A nanobody against the anti-sigma F factor antagonist

The target is the anti-sigma F factor antagonist from Bacillota.

Target sequence: MEIEKLICDDCLIMRLRGELDHHQAEQVRAAADEALQDKGLQRLILNLGGLSFMDSAGIGVILGRYKQMQQRQGQMAICEIPRAVAKVLEISGIPRVIPFYKSEIEALRQTARGAAVKRRARQR

Starting nanobody, numbered sequentially rather than by an antibody scheme: QVQLQESGGGLVQPGGSLRLSCAASGDISSFLESGWYRQSPGKQRELVATILQSGIKIHVYSVKGRFTISRENAKNAWYLQMNSLKPEDTGVYYCHALEPGKGISWGQGTQVTVSS

Predicted complex (target, then binder):
């Protein structure tokens, strides 16, 4: 499993490559937790385009990150879902709470709009 | 394919600054990505920063707050401002471009050494 962490403004982008199973789920969790210690990061994008496999442990990691972002009132999105993992994501219920986008650029644009709306609400 | 030439590398002390420049042989306004990779001895080449055609800037997490990428389309060039340099930043820095329909072009690399 390879994990690439990138920063764009207040957004953490995590690109995952390989198989996301119970052995690799802790690696993804640890990498996300390390970066998200920075409270200035208010958006998280998971790019799944490099995944060849994902099981229920991977679903658990995604849901854990969703709860983490909810706790800081941030935004989360998933992008570039490959065919290999599309079905397990669809039946997981994740599409009901985390938006999916075709590309990283679209995810960046959409989460930036959501973050701006939340910032204005907080200033009231 | 476009030809790319890096400049601005060198030897610097920890905490110092360098500015890298990438000069392209042609118009860069259509490039999907204009960026910088680096390679430390014994490691794979890794992304440092890139600017997308839209102007969105993406940096690797490890350089957050220290490096800033910029682009000047009129000069067919992009730059990497590197501040608060650390020994871990030592490596060969390559500019790279992704052109629609043509793929990836690389420069020859410029050495950056951060050492006391």
């Amino acid at each position: 499993m390879e994990i690439e962490k990138l920063i764009c403004d207040d957004c953490l982008i995590m690109r995952l490559r390989g198989e996301l199973d119970h052995h690799q789920a802790e690696q993804v969790r640890a990498a996300a937790d390390e970066a998200l210690q920075d409270k200035g990061l208010q958006r998280l994008i998971l790019n799944l385009g490099g995944l060849s496999f994902m099981d229920s442990a991977g679903i658990g990691v995604i849901l854990g990150r969703y709860k983490q972002m909810q706790q800081r009132q941030g935004q989360m999105a998933i992008c570039e879902i490959p065919r290999a993992v599309a079905k397990v994501l669809e039946i997981s219920g994740i599409p009901r709470v985390i938006p999916f986008y075709k590309s990283e650029i679209e995810a960046l644009r959409q989460t930036a709009r959501g973050a701006a709306v939340k910032r204005r609400a907080r200033q009231r | 394919q476009v030809q790319l030439q890096e400049s601005g590398g060198g030897l610097v002390q920890p905490g110092g600054s360098l500015r890298l420049s990438c000069a392209a042989s042609g118009d860069i306004s259509s490039f999907l990505e204009s960026g910088w990779y680096r390679q430390s001895p014994g490691k794979q080449r890794e992304l440092v920063a890139t600017i997308l055609q839209s102007g969105i800037k993406i940096h690797v997490y490890s350089v957050k707050g220290r490096f800033t990428i910029s682009r000047e389309n009129a000069k067919n060039a992009w730059y990497l401002q590197m501040n608060s340099l650390k020994p871990e930043d030592t490596g060969v820095y390559y500019c790279h471009a992704l052109e629609p329909g043509k793929g990836i072009s690389w420069g020859q690399g410029t050495q950056v050494t951060v050492s006391s």

All structures and outcomes here were predicted by computation, and none was measured in an assay.

Round 1. Ser54Arg/His59Lys changed the binder's CDR2 loop, where Ser54 grazed target Arg109 and His59 made a backbone-to-backbone hydrogen bond with target Ile7. The variant came out far behind in the prediction, leaving the starting design as the incumbent. No reliable pose emerged. An arginine near Arg109 might have been repelled, but the swaps were not tested separately.

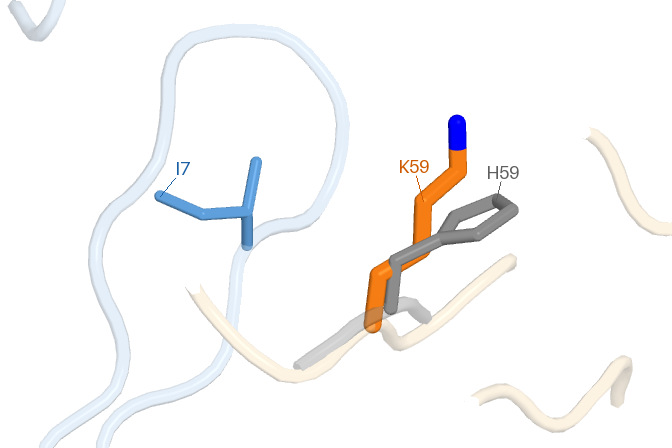
His59Lys beside target Ile7, overlaid on the incumbent's pose, with the old side chain gray, the new one orange and the target blue. The close-ups each come from a single predicted structure, whose polar contacts are dashed; only those that persist from model to model count as bonds in the text.

Round 2. In Ile56Arg/Lys57Arg/Ile58Tyr, the outgoing Ile56 had brushed target Cys8 and Leu108, Lys57 had brushed Ile7 and Cys8, and Ile58 had rested against Leu6 and Cys8. The prediction put this design far behind, with no dependable placement on the target. Charge at 56 and bulk at 58 may both have suited this hydrophobic surface poorly.

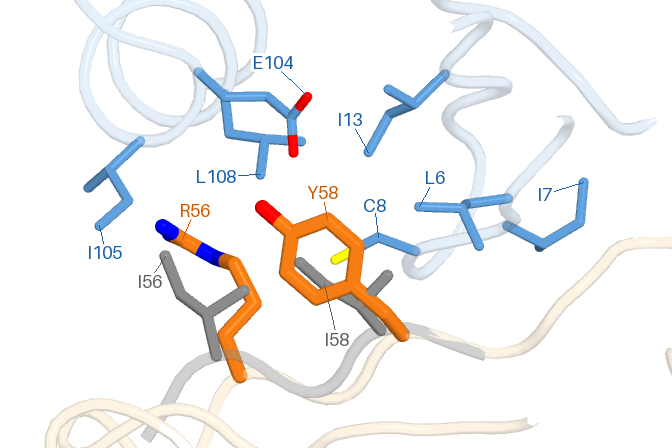
Ile58Tyr and Ile56Arg among target Leu6, Cys8, Ile105 and Leu108.

Round 3. Lys57Ala cut back a side chain that lay only lightly against target Ile7 and Cys8. It came out behind the incumbent, and its pose was uncertain. Such faint contacts hardly explain the loss, though the positive charge may have complemented nearby target Asp9.

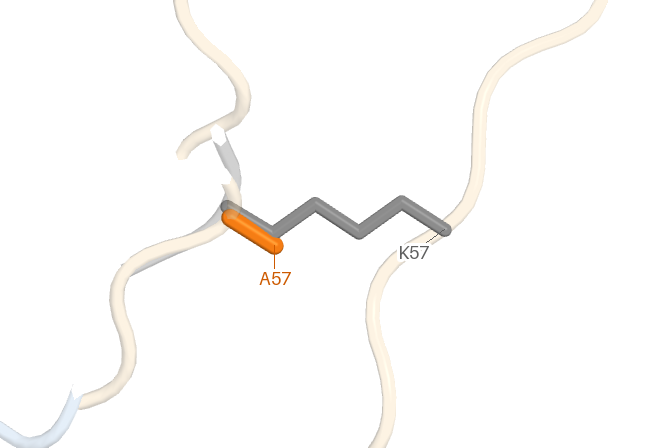
Lys57Ala, with no target residue close enough to draw.

Round 4. Ile56Trp/Lys57Arg replaced two residues at the edge of contact, Ile56 with target Cys8 and Leu108, and Lys57 with Ile7 and Cys8. The pair came out ahead in the prediction and became the incumbent. Trp56 packed against Cys8, Leu108 and Arg109, while Arg57 kept the light contacts and just reached Asp9. The broad ring probably bridged the target's strand and helix better than isoleucine, although the gain belonged to the swaps jointly.

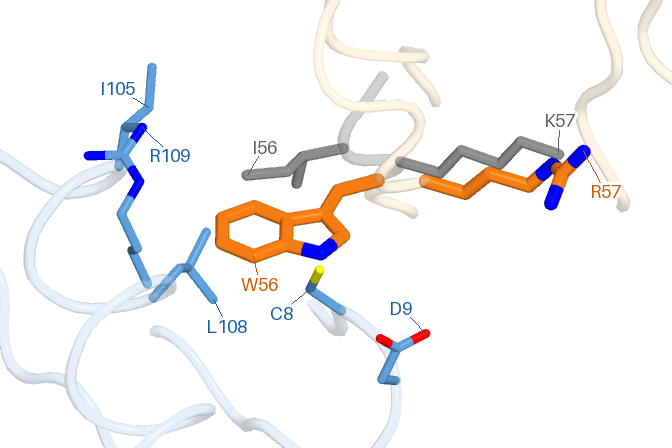
Ile56Trp and Lys57Arg with target Cys8, Asp9, Leu108 and Arg109.

Round 5. Leu52Arg altered a residue that, in the new incumbent, only skimmed target Ile105. This swap came out ahead and was carried forward. Arg52 settled against Ile105, suggesting that its long aliphatic stem could cover the hydrophobic side chain while its charged tip stayed exposed.

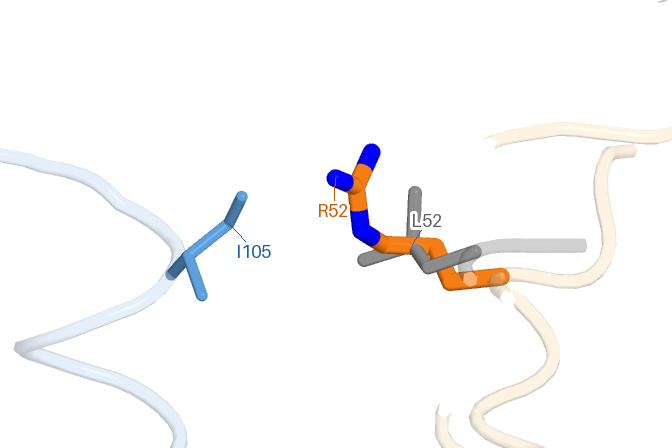
Leu52Arg beside target Ile105.

Round 6. Gln53Leu changed a residue with no persistent contact with the target. The prediction placed it about level with the incumbent, and Gln53 stayed. Leu53 found no lasting partner either, so its added hydrophobicity apparently had nothing to act on.

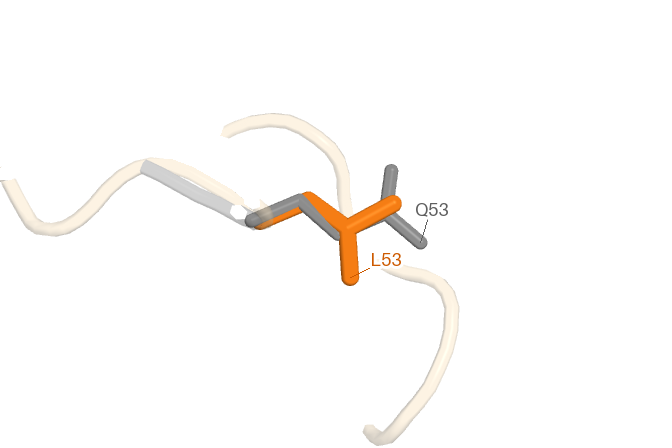
Gln53Leu, with no target residue within drawing range.

Round 7. Ile58Lys replaced the side chain seated on target Leu6 and Cys8. The variant fell far behind in the prediction and could not be placed with confidence. This lone swap showed how sensitive position 58 was, probably because burying a charge on a nonpolar patch strips it of water and offers nothing in return.

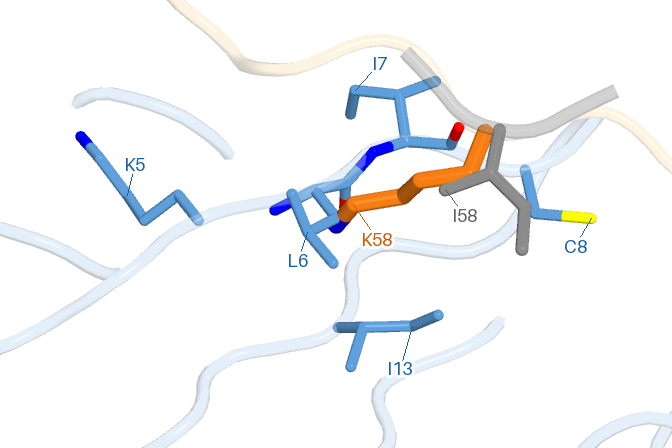
Ile58Lys overlaid on the incumbent's pose, near target Leu6, Cys8 and Ile13.

Round 8. Trp56Arg exchanged the ring that by then lay against target Cys8, Ile105, Leu108 and Arg109. It too came out far behind, without a trustworthy pose. Arginine is large, but it likely could not supply the ring's hydrophobic face, and it would have brought positive charge close to Arg109.

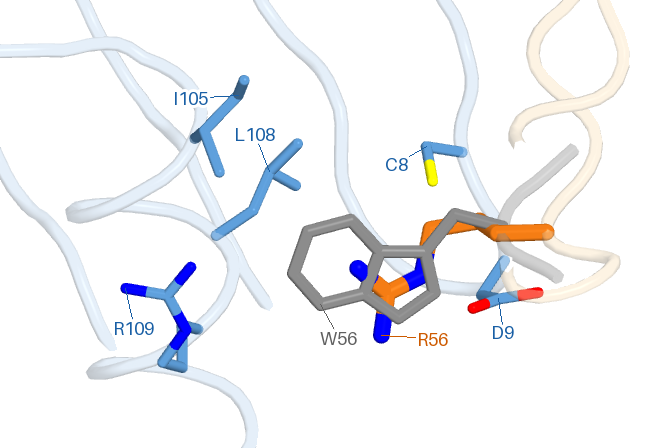
Trp56Arg facing target Cys8, Ile105, Leu108 and Arg109.

Round 9. Arg57Ile/Ile58Leu involved Arg57, loosely touching target Ile7, Cys8 and Asp9, and Ile58, packed against Leu6 and Cys8. The incumbent held, with the variant far behind. Ile57 kept the same faint contacts and binder His59 gained packing on Ile7, but Leu58 retained only Leu6. Either the altered branching at 58 or the lost charge at 57 could have been responsible.

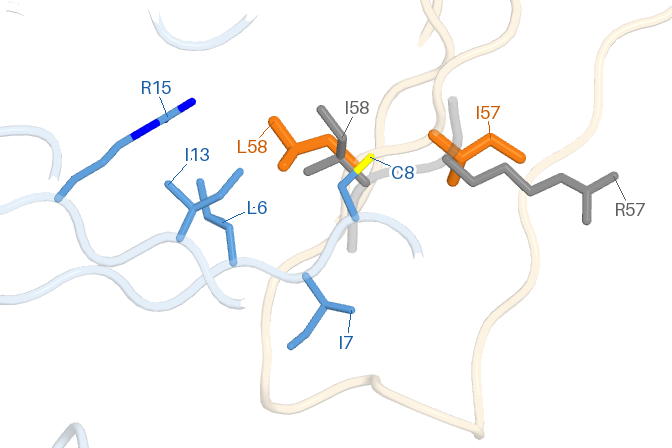
Ile58Leu and Arg57Ile alongside target Leu6, Ile7 and Cys8.

Round 10. Arg52Phe/Arg57Lys/His59Tyr swapped Arg52 on target Ile105, Arg57 at the fringe of Ile7, Cys8 and Asp9, and His59, backbone-bonded to Ile7. The prediction left the combination far behind. Phe52 still packed on Ile105 and Tyr59 kept the hydrogen bond, but Lys57 no longer reached Asp9, and the unchanged Trp56 lost its packing on Cys8. That loss suggested a small shift of the loop, which could not be traced to any one swap.

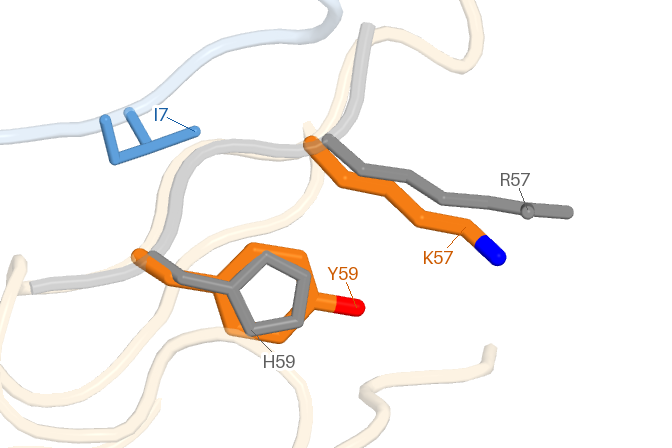
His59Tyr and Arg57Lys near target Ile7.

Round 11. Arg52Val/His59Met replaced the arginine resting on target Ile105 and the histidine whose backbone paired with Ile7. The design came out behind the incumbent. Val52 and Met59 preserved both interactions, so the contacts did not account for the decline.

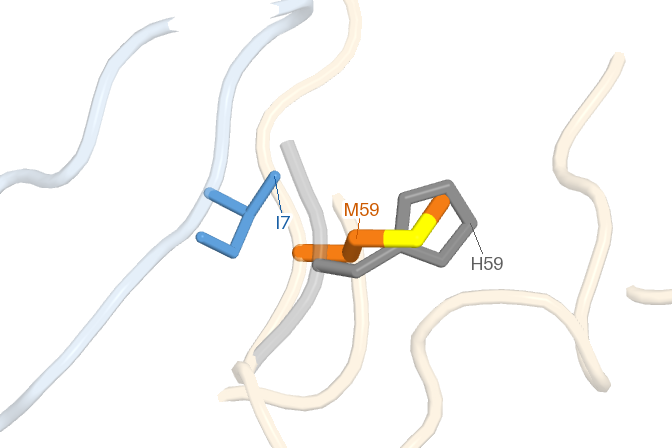
His59Met next to target Ile7.

Round 12. Arg52Trp/His59Tyr put large aromatics at those same positions, opposite target Ile105 and Ile7. This pair finished far behind in the prediction. Trp52 packed on Ile105 and Tyr59 held the backbone bond, again leaving no visible cause. Rounds 10 to 12 all removed Arg52 and His59 together, so either might have contributed more than its contacts revealed.

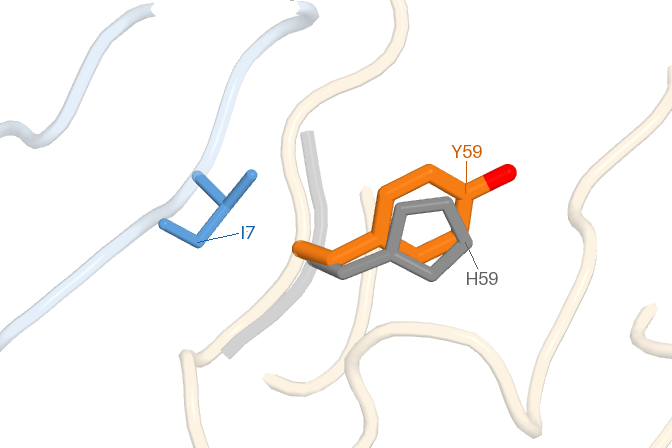
His59Tyr next to target Ile7.

Round 13. Arg52Asp/Arg57Gly/His59Asn changed the residues that covered target Ile105, grazed Ile7 through Asp9, and hydrogen-bonded to Ile7, respectively. The variant came out far behind, and no convincing complex was modelled. Aspartate would have been a poor partner for Ile105 and nearby Glu104, and glycine may have loosened the loop.

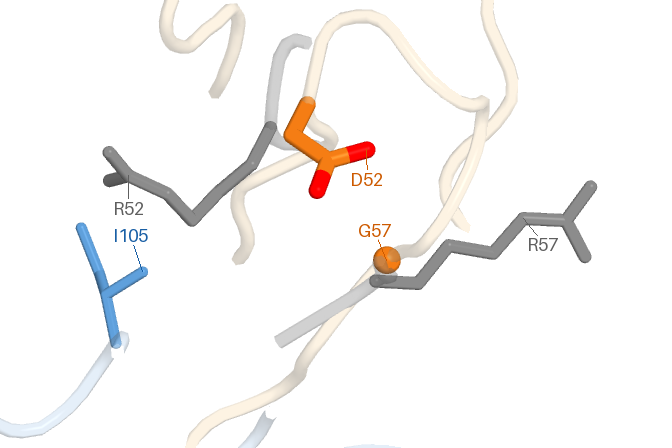
Arg52Asp and Arg57Gly overlaid on the incumbent's pose, near target Ile105.

Round 14. Trp56Ile/Arg57Ala/Ile58Leu replaced the ring spanning target Cys8, Ile105, Leu108 and Arg109, the arginine skirting Ile7 through Asp9, and the isoleucine on Leu6 and Cys8. The prediction placed it behind the incumbent. Ile56 packed only on Ile105, Ala57 lost touch with Asp9, and Leu58 kept only Cys8. Thinner packing was the likely cost. As in round 9, leucine covered just part of isoleucine's patch.

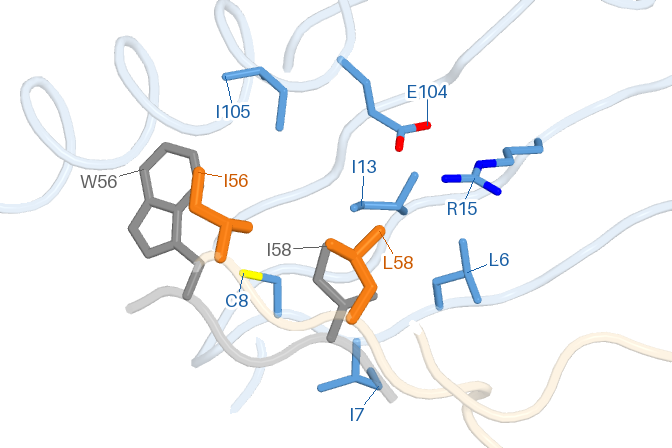
Ile58Leu and Trp56Ile with target Leu6, Cys8 and Ile105.

Round 15. Trp56Ser/Ile58Asn/His59Leu altered both main CDR2 contacts with the target's Leu6, Cys8 and neighbouring helix, along with the residue backbone-bonded to Ile7. The result lay far behind, with no credible pose. Small polar side chains at 56 and 58 probably left the hydrophobic surface uncovered, while the effect of Leu59 could not be separated.

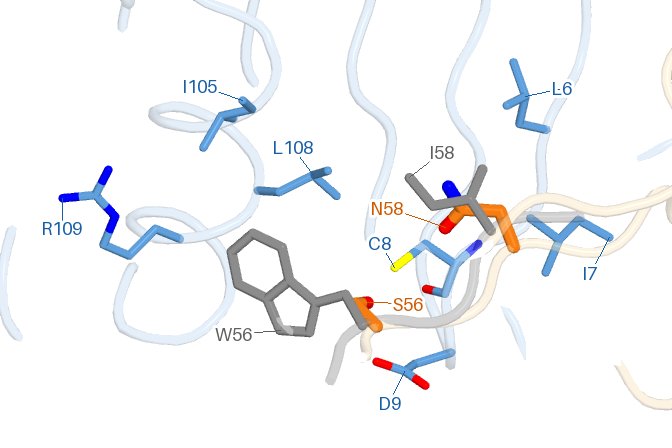
Ile58Asn and Trp56Ser opposite target Leu6, Cys8, Ile105 and Leu108.

Round 16. Gly55Gln/Trp56Phe/Ile104His changed the ring on target Cys8, Ile105, Leu108 and Arg109, plus two binder residues without lasting target contacts, Gly55 in CDR2 and Ile104 in CDR3. It came out far ahead in the prediction and became the incumbent. Phe56 kept all of tryptophan's partners, Gln55 and His104 made no steady contact, and binder Arg52 gained a salt bridge to target Glu104. A smaller ring or a reshaped loop may have let that bridge form, but no single swap could be credited.

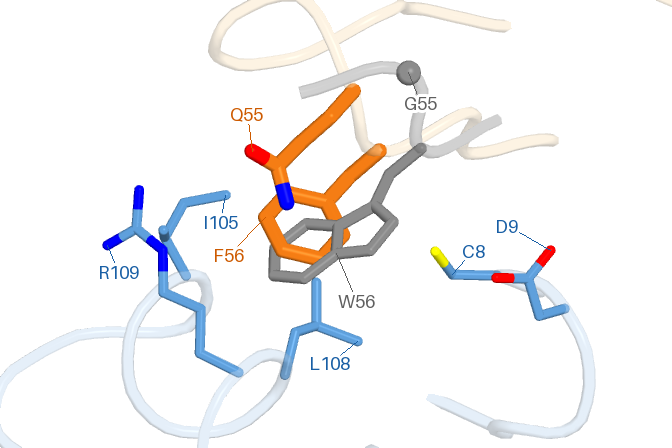
Trp56Phe and Gly55Gln near target Cys8, Ile105, Leu108 and Arg109.

Round 17. Arg52Leu/Arg57His replaced Arg52, which packed on target Ile105 and paired with Glu104 despite the like charge of nearby Arg15, and Arg57, which grazed Ile7, Cys8 and Asp9. The variant dropped far behind and lacked a reliable pose. Leucine could not form the salt bridge, a plausible cause consistent with round 5, though His57 may have added to the loss.

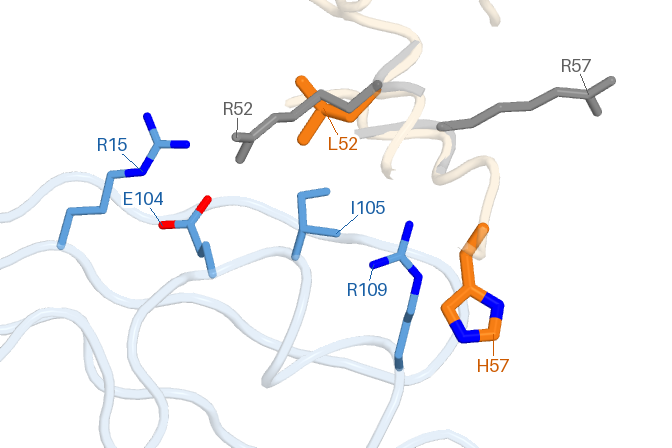
Arg52Leu and Arg57His overlaid on the incumbent's pose, near target Arg15, Glu104 and Ile105.

The best design overall came from round 16 and carried Leu52Arg/Gly55Gln/Ile56Phe/Lys57Arg/Ile104His. It came out far ahead of the start in the prediction, with a confidently modelled interface in which binder Gln53 also packed on target Ile105.

Final sequence: QVQLQESGGGLVQPGGSLRLSCAASGDISSFLESGWYRQSPGKQRELVATIRQSQFRIHVYSVKGRFTISRENAKNAWYLQMNSLKPEDTGVYYCHALEPGKGHSWGQGTQVTVSS

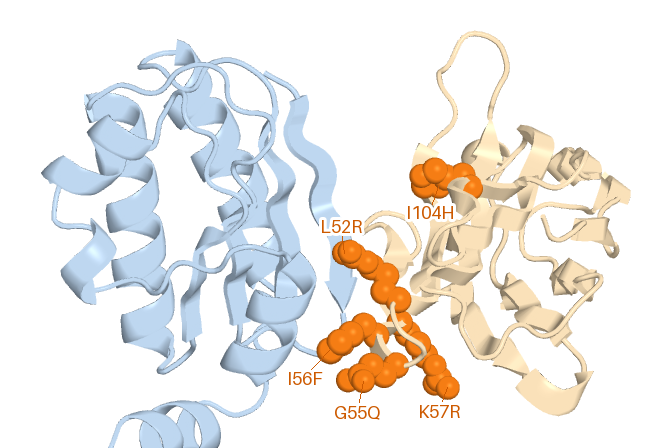
The final complex, with the target pale blue, the binder pale orange and side chains that differ from the start as orange spheres.

The predictions favored a binder that paired with the target's Lys5 to Cys8 strand and reached across to the helix bearing Glu104 through Arg109. Binder His59 and Tyr61 supplied backbone hydrogen bonds to Ile7 and Lys5. In the framework, Leu47 and Val60 packed on target Leu6, Tyr61 on Lys5, Ile7 and Ala35, and Lys64 on Ile7 while forming a salt bridge with Asp38. These framework residues were never varied.

Within CDR2, the predictions favored an aromatic ring at 56, isoleucine at 58 to cover both Leu6 and Cys8, and arginine at 52 to combine packing on Ile105 with a charge partner for Glu104. They also leaned toward a long, positive side chain at 57. Every design that replaced His59 fell behind, though always with other swaps present. The clearest things to avoid were positive charge at 56 or 58 and alanine at 57, with small polar residues at 56 and 58 also suspect.